# Minibinder replacements at the surface of 8-oxo-dGTP diphosphatase

The target is 8-oxo-dGTP diphosphatase from Gammaproteobacteria.

Target sequence: MRIPVAVGVVFNEHGQVLVAKRLAHQHQGDCWEFPGGKIEPHENEGQALRRELFEEVGIVVTHHEAWMKVDHDYDDKSVCLIVHKITGFSGEPVGCEGQEVKWVLPSALLSLPFPMANHRIVNALQSSLTSD

Starting binder sequence: SEEEKRRIHKELLRELFEIIEALLAAFEKAKITGSLKDVEEVMRKFEEVKAKYRREAEAGKLSEKQIEVFEVLARQIEEAERRQKAEFYRARQ

Computed backbone of the complex, before any changes:
């Protein structure tokens, strides 16, 4: 039984992706992450994705594509990251809860600390670059 | 309290999100009907959410950062409505 989590990899016109820094008091604080959150019982993937990206980083998602899923087991819970590429949005990102946000080239993601589950996303972004 | 301010802020953000979802749906419907009537209704509801926000802010129930964030997001909704409306008229030429 895995908890479904919607995750958005947001691309800008410069090929950079959006990352947010977890607040220091949160689980795995000081790590970077892709914006997202748990899918609520009444939501589908798209609804959760649009809601979480607006609530966390203040953007209005207009286009997204399902991309990959990452299963991950923590000591106290298991999650499934349902990852979408966000290729259409409006608004300028802002940390709606006070968190730092920034645009980072995919190659530069390798130098940032991410939670283990996000490493698969980071690595997949490197392979996508070489395949294009 | 900070916990209360965070709860109020999150509630207002959720209400703004509901406005966005309703707005996008209203524009999709307008493509079929040729009428912006539902969009106008959503924008009236948006004014109600902004009025609620102003009351909470004036009552000191939101931090300066939370006020700044809300103002930014409200402006982005207005911009999105303007863009979609322009697109609607362009498609009808």
């Amino acid at each position: 039984m895995r908890i479904p989590v919607a995750v958005g990899v947001v691309f800008n016109e410069h090929g950079q992706v959006l990352v947010a820094k977890r607040l220091a008091h949160q689980h795995q604080g000081d790590c970077w992450e892709f914006p997202g959150g748990k899918i609520e019982p009444h939501e589908n993937e798209g609804q959760a994705l649009r809601r979480e990206l607006f609530e966390e980083v203040g953007i209005v998602v207009t286009h997204h594509e399902a991309w990959m899923k990452v299963d991950h087991d923590y000591d106290d819970k298991s999650v499934c990251l349902i990852v979408h590429k966000i290729t259409g949005f409006s608004g300028e990102p802002v940390g709606c809860e006070g968190q730092e946000v920034k645009w980072v080239l995919p190659s530069a993601l390798l130098s940032l600390p991410f939670p283990m589950a996000n490493h698969r996303i980071v690595n997949a972004l490197q392979s996508s670059l070489t395949s294009d | 309290s900070e916990e209360e301010k965070r709860r109020i802020h999150k509630e207002l953000l959720r209400e703004l999100f509901e406005i966005i979802e309703a707005l996008l749906a209203a524009f999709e419907k307008a493509k079929i009907t040729g009428s912006l009537k539902d969009v106008e209704e959503v924008m009236r509801k948006f004014e109600e959410v902004k009025a609620k926000y102003r009351r909470e802010a004036e009552a000191g129930k939101l931090s300066e950062k939370q006020i700044e964030v809300f103002e930014v997001l409200a402006r982005q909704i207005e911009e999105a409505e303007r863009r979609q409306k322009a697109e609607f008229y362009r498609a009808r030429q």

All structures and binding outcomes here are computed, not measured.

## Mutant 1: L16E

The predicted effect of L16E on affinity is strongly detrimental, so the starting binder remains the template, the best design so far. L16, in binder helix 1, rests against F54 in a target helix. Glutamate still reaches the ring, but probably pays a price for bringing a charge into a nonpolar contact.

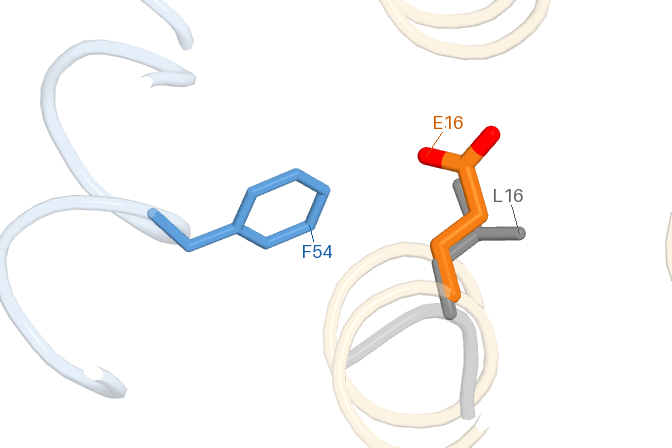
L16E beside target F54, with the old side chain gray, the new one orange and target residues blue. In every panel, a dashed line is a polar contact in that particular model; the text goes by what most predictions agree on, which may be fewer bonds.

## Mutant 2: F17H, E21D, R83K

For F17H, E21D and R83K together, predicted binding is much lower. In helix 1, F17 lies against target R50, R51 and F54, whereas the more polar histidine reaches only the last two. D21 keeps the salt bridge to R50, and position 83 in helix 3 only grazes the target. Binder R14 also loses its bridges to target E40 and E55. The reduced aromatic contact may matter, but no replacement is tested alone.

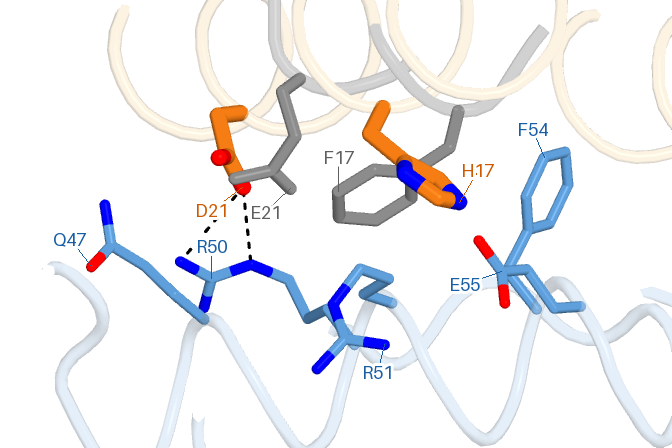
F17H and E21D with target Q47, R50, R51, F54 and E55.

## Mutant 3: E79A

The E79A replacement enhances predicted affinity, and this mutant becomes the template. Neither side chain at this helix 3 position touches the target consistently, and binder Q76 loses its contacts with target G91 and E92. The contacts do not explain the gain, though alanine generally favors a helix.

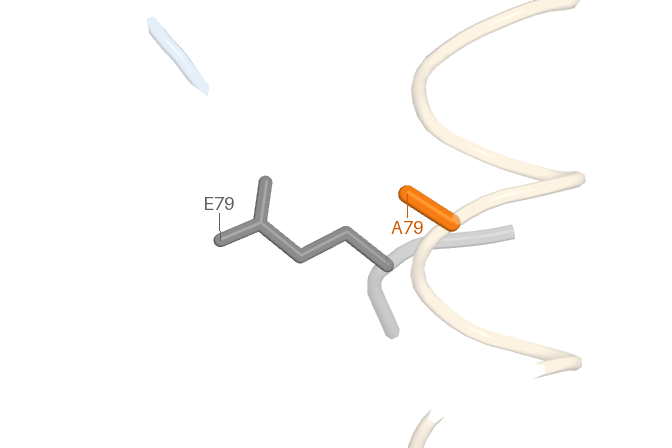
E79A, with no target residue close enough to be drawn.

## Mutant 4: R14E

In the R14E mutant, the predicted interaction is greatly weakened. R14, in helix 1, forms salt bridges with target E40 and E55, despite lying near the positive R51. With glutamate, the binder can no longer be placed reliably. Repulsion from the two target acids is a plausible cause.

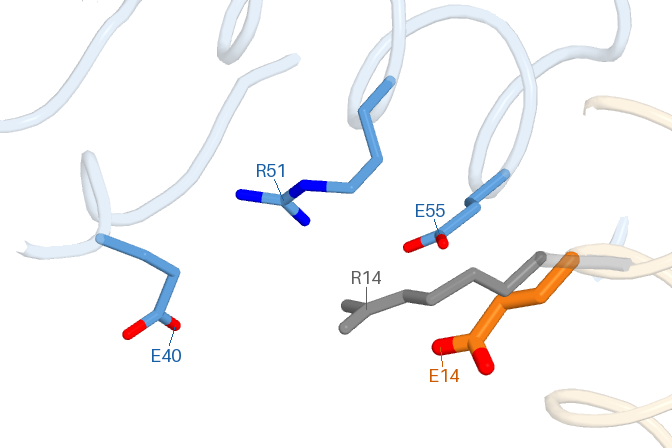
R14E with target E40, R51 and E55.

## Mutant 5: H9Y, L13V, E21R

Carrying H9Y, L13V and E21R, all in helix 1, the binder is expected to bind less well than the template. Tyrosine preserves the hydrogen bond from position 9 to the backbone of target C96. Position 13 shifts from target E55 and C96 to F54 and E55, and R21 gives up the salt bridge to target R50. Binder Q76 regains its contacts, but the loss cannot be assigned to any one replacement.

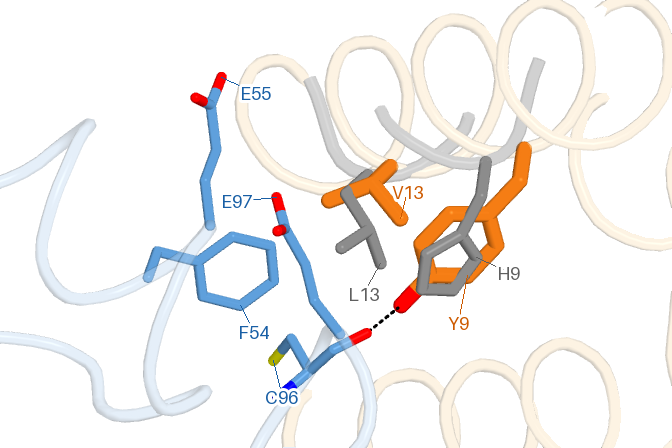
L13V and H9Y with target F54, E55, C96 and E97.

## Mutant 6: L13N, K65R, L73A

Together, L13N, K65R and L73A appear highly unfavorable to predicted binding. In the template, L13 meets target E55 and C96, while K65 and L73 in helix 3 meet target G98 and the F54/G58 pair, respectively. The mutant has no dependable modelled position. Exchanging two leucines for a polar and a small residue may remove too much nonpolar surface, although K65R could also contribute.

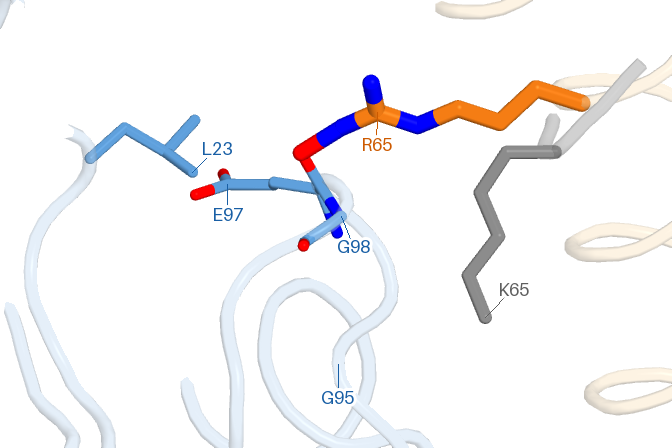
K65R with target L23, G95, E97 and G98.

## Mutant 7: E2D, E11A, R83D

The combined effect of E2D, E11A and R83D on predicted affinity is beneficial, and all three enter the template. Positions 2 and 11 in helix 1 make no lasting target contact before or after. R83 makes none either, but D83 hydrogen-bonds to S90 on a target strand, whose hydroxyl would suit a carboxylate.

The binder also shifts. Its Q76 gains hydrogen bonds to the backbone of target G58 and E92, while H9 and L13 leave target C96 and R14 loses its bridge to E40. The new bonds may explain the gain, but the replacements share the credit.

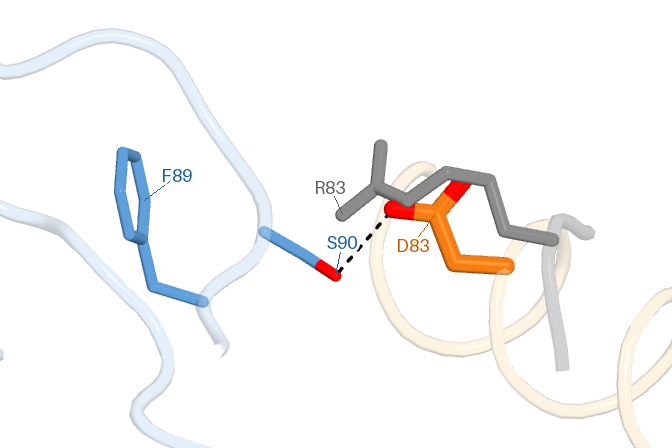
R83D near target F89 and S90, with the old binder laid onto the new pose.

## Mutant 8: L13I, L24S, L73I

For L13I, L24S and L73I together, predicted binding is far lower. I13 makes fuller contact than leucine, reaching target F54 and E55. However, S24 loses the light contacts of L24 with target R50 and V60 to T62, and I73 keeps F54 but loses G58. The binder moves, breaking its E21 bridge to R50 and its Q76 bond to G58. Side-chain shape may matter here as well as hydrophobicity.

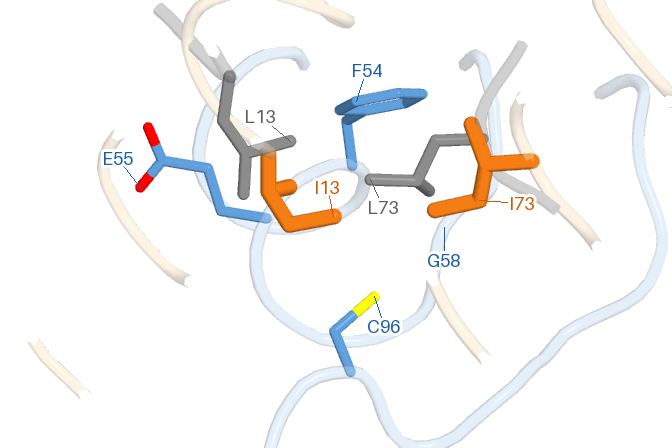
L73I and L13I with target F54, E55, G58 and C96.

## Mutant 9: Q76N

The Q76N replacement raises predicted affinity and joins the template. From helix 3, asparagine keeps both hydrogen bonds to the backbone of target loop residues G58 and E92, and its packing moves from G58 and G91 to G91 and E92. Binder H9 recovers its bond to C96, and binder V69 gains target V94. The shorter amide may let the helix sit better against these loops.

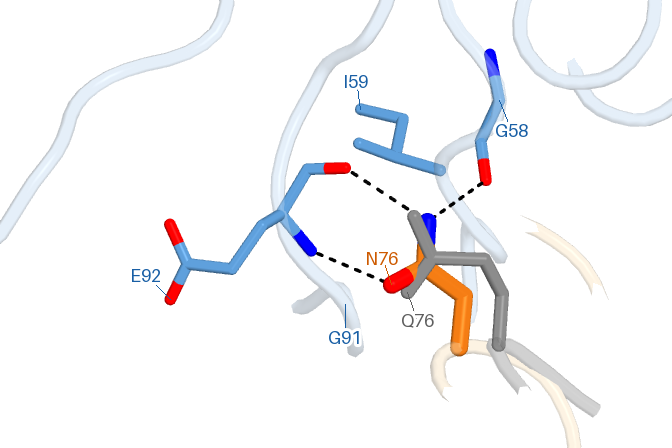
Q76N with target G58, I59, G91 and E92.

## Mutant 10: H9F

In the H9F mutant, the predicted interaction is preserved, and the template stays as it is. Phenylalanine cannot make the histidine's hydrogen bond to the backbone of target C96 and only brushes that residue. The bond therefore seems dispensable.

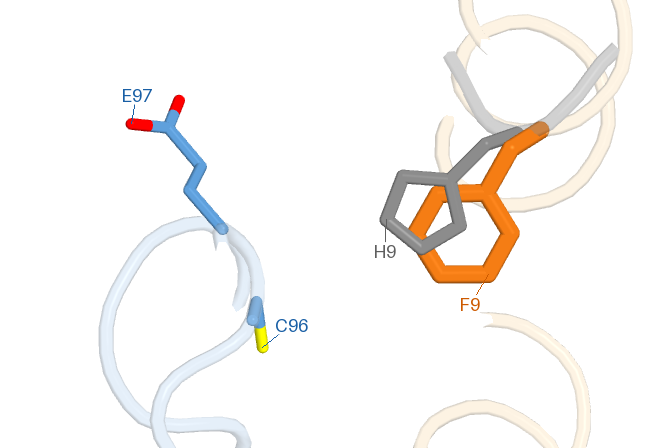
H9F with target C96 and E97.

## Mutant 11: A80L

Carrying A80L, the binder is essentially unchanged in predicted binding, and the replacement is not kept. A80, in helix 3, sits against target V60, and leucine reaches S90 as well. There is apparently room for a larger side chain, but little reward for it.

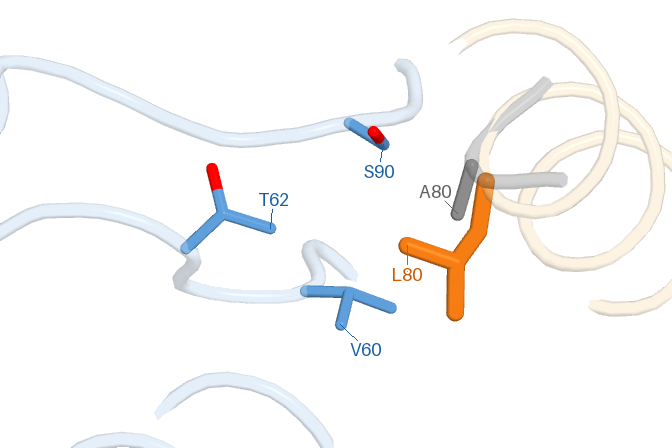
A80L with target V60, T62 and S90.

## Mutant 12: A79G, D83E, Q84I

The helix 3 replacements A79G, D83E and Q84I appear unfavorable to predicted binding. E83 keeps the hydrogen bond to target S90. G79 loses faint contacts with target S90 and G91, and I84 loses one with T62. These small losses explain little, though glycine could loosen the helix.

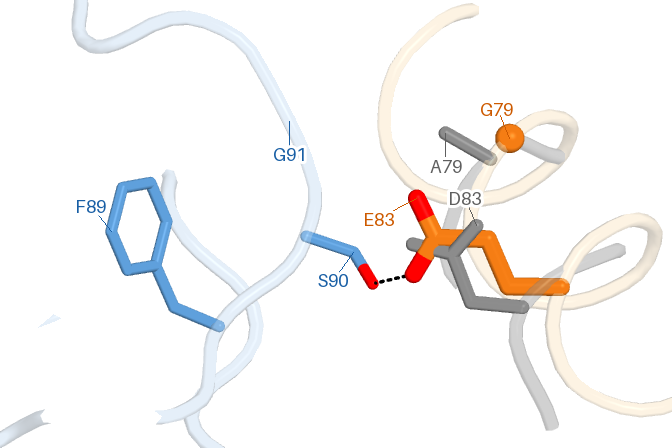
D83E and A79G with target F89, S90 and G91.

## Mutant 13: I20A

No real effect on affinity is expected from I20A, and it is not adopted. I20, in helix 1, touches target F54 and V60, while alanine retains only V60. Neighbors may compensate, since binder L24 settles against V60 and binder R14 gains a bridge to E55.

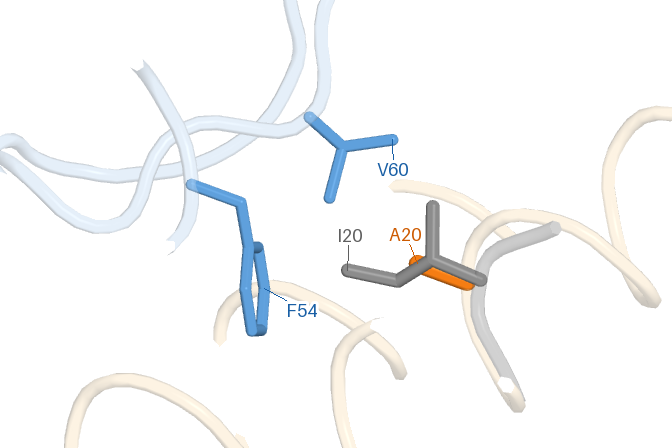
I20A with target F54 and V60.

## Mutant 14: I19V

For I19V, predicted binding holds steady, leaving the template unchanged. Neither side chain at this helix 1 position engages the target, so losing one carbon plausibly matters little.

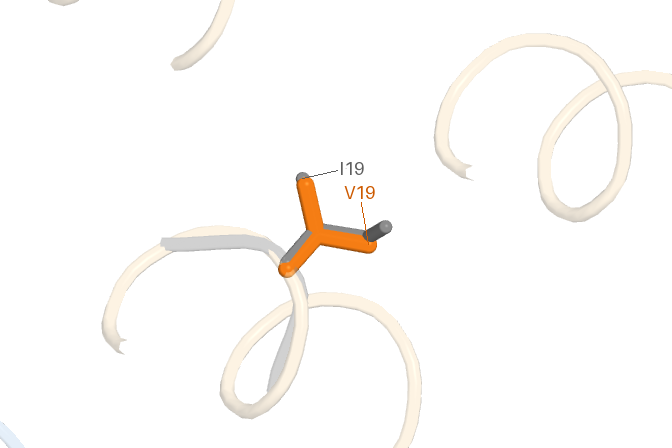
I19V, with no target residue near enough to be shown.

## Mutant 15: E87Q

The E87Q replacement is neutral for predicted affinity and is not carried forward. Both side chains in helix 3 only skim target H63, suggesting that the charge contributes little.

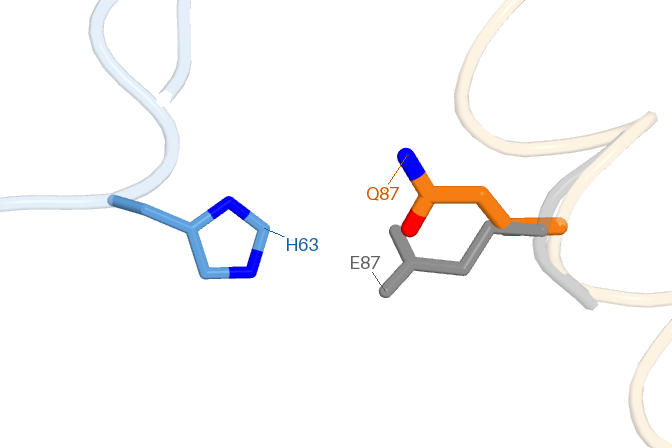
E87Q beside target H63.

## Mutant 16: V69I

In the V69I mutant, the modelled interaction is about as strong as in the template, which keeps valine. V69, in helix 3, rests on target loop residues V94 and C96, and isoleucine contacts only C96. Either branched nonpolar residue seems adequate.

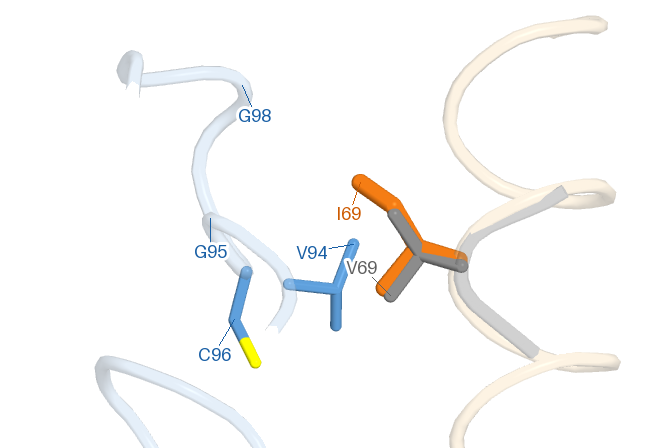
V69I with target V94, G95, C96 and G98.

## Mutant 17: E21R

Carrying E21R alone, the binder is predicted to bind about as well as the template, which is retained. The salt bridge to target R50 disappears, while binder L13 regains target C96. The bridge thus seems optional. This casts doubt on E21R as the cause of the loss in mutant 5, although the template has since changed.

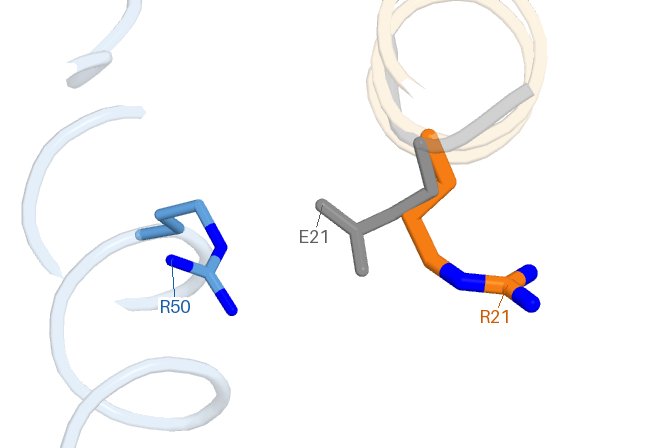
E21R beside target R50.

## Mutant 18: F17Y, I20L, N76D

Together, F17Y, I20L and N76D appear strongly unfavorable to predicted binding. Y17 keeps target R51 and F54 but loses R50, and L20 preserves the contacts with F54 and V60. D76 bonds to the backbone of target E92 but no longer to G58, and binder D83 loses its bond to S90. Since position 20 tolerates alanine, positions 17 and 76 are likelier causes, though none is isolated.

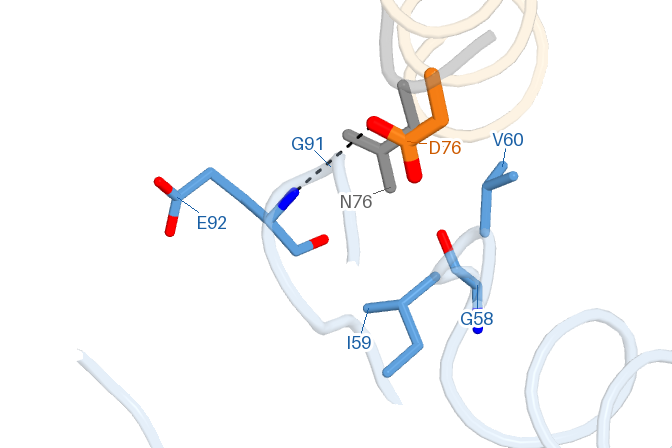
N76D with target G58, I59, V60, G91 and E92.

## Mutant 19: N76E

The predicted effect of N76E on affinity is strongly detrimental. Glutamate loses both backbone hydrogen bonds and only brushes target G58, G91 and E92. Binder V72, L73 and A80 also lose contacts with target V94, C96 and V60, respectively. Glutamine is similar in length and makes both bonds, so the charge is the likelier problem. Unlike an amide, a carboxylate cannot donate a hydrogen bond to a backbone carbonyl.

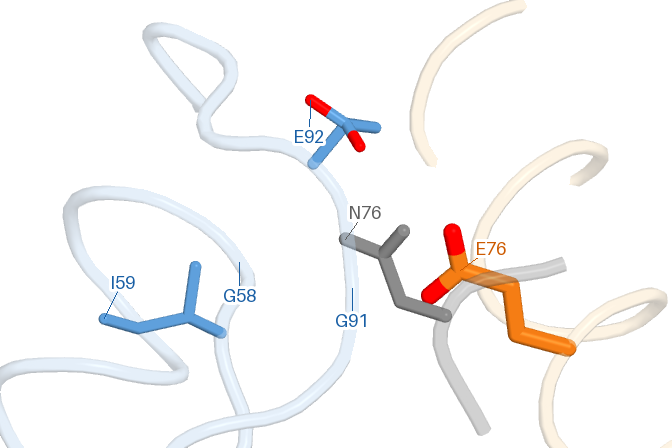
N76E with target G58, I59, G91 and E92.

## The final design

The best design overall is mutant 9, which carries E2D, E11A, Q76N, E79A and R83D. It is predicted to bind far better than the starting binder, with a confidently modelled interface.

Final binder sequence: SDEEKRRIHKALLRELFEIIEALLAAFEKAKITGSLKDVEEVMRKFEEVKAKYRREAEAGKLSEKQIEVFEVLARNIEAAERDQKAEFYRARQ

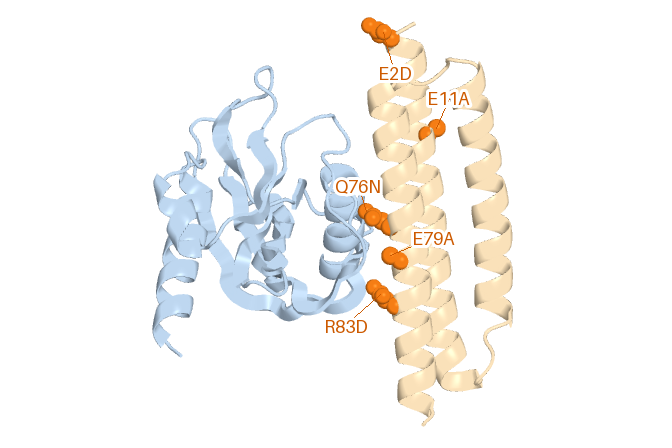
The final complex, with the target pale blue, the binder pale orange and side chains that differ from the start as orange spheres.

## What the target wants from a binder

The predictions favor nonpolar side chains around target F54, supplied by binder L16, F17 and L73. The evidence is direct for L16, whereas F17 and L73 change only in combinations. They also favor a neutral amide at binder position 76, preferably asparagine, bonding to the backbone of target G58 and E92. D83 is a reasonable partner for target S90, though its benefit is not isolated, and alanine is preferred to glutamate at position 79.

Binder positions 9, 19, 20, 21, 69, 80 and 87 each tolerate the single replacement tried, even where a hydrogen bond or salt bridge is lost. The clearest thing to avoid, on these predictions, is glutamate at binder position 14 near target E40 and E55, at 16 against F54, or at 76 beside the G58 and E92 loops.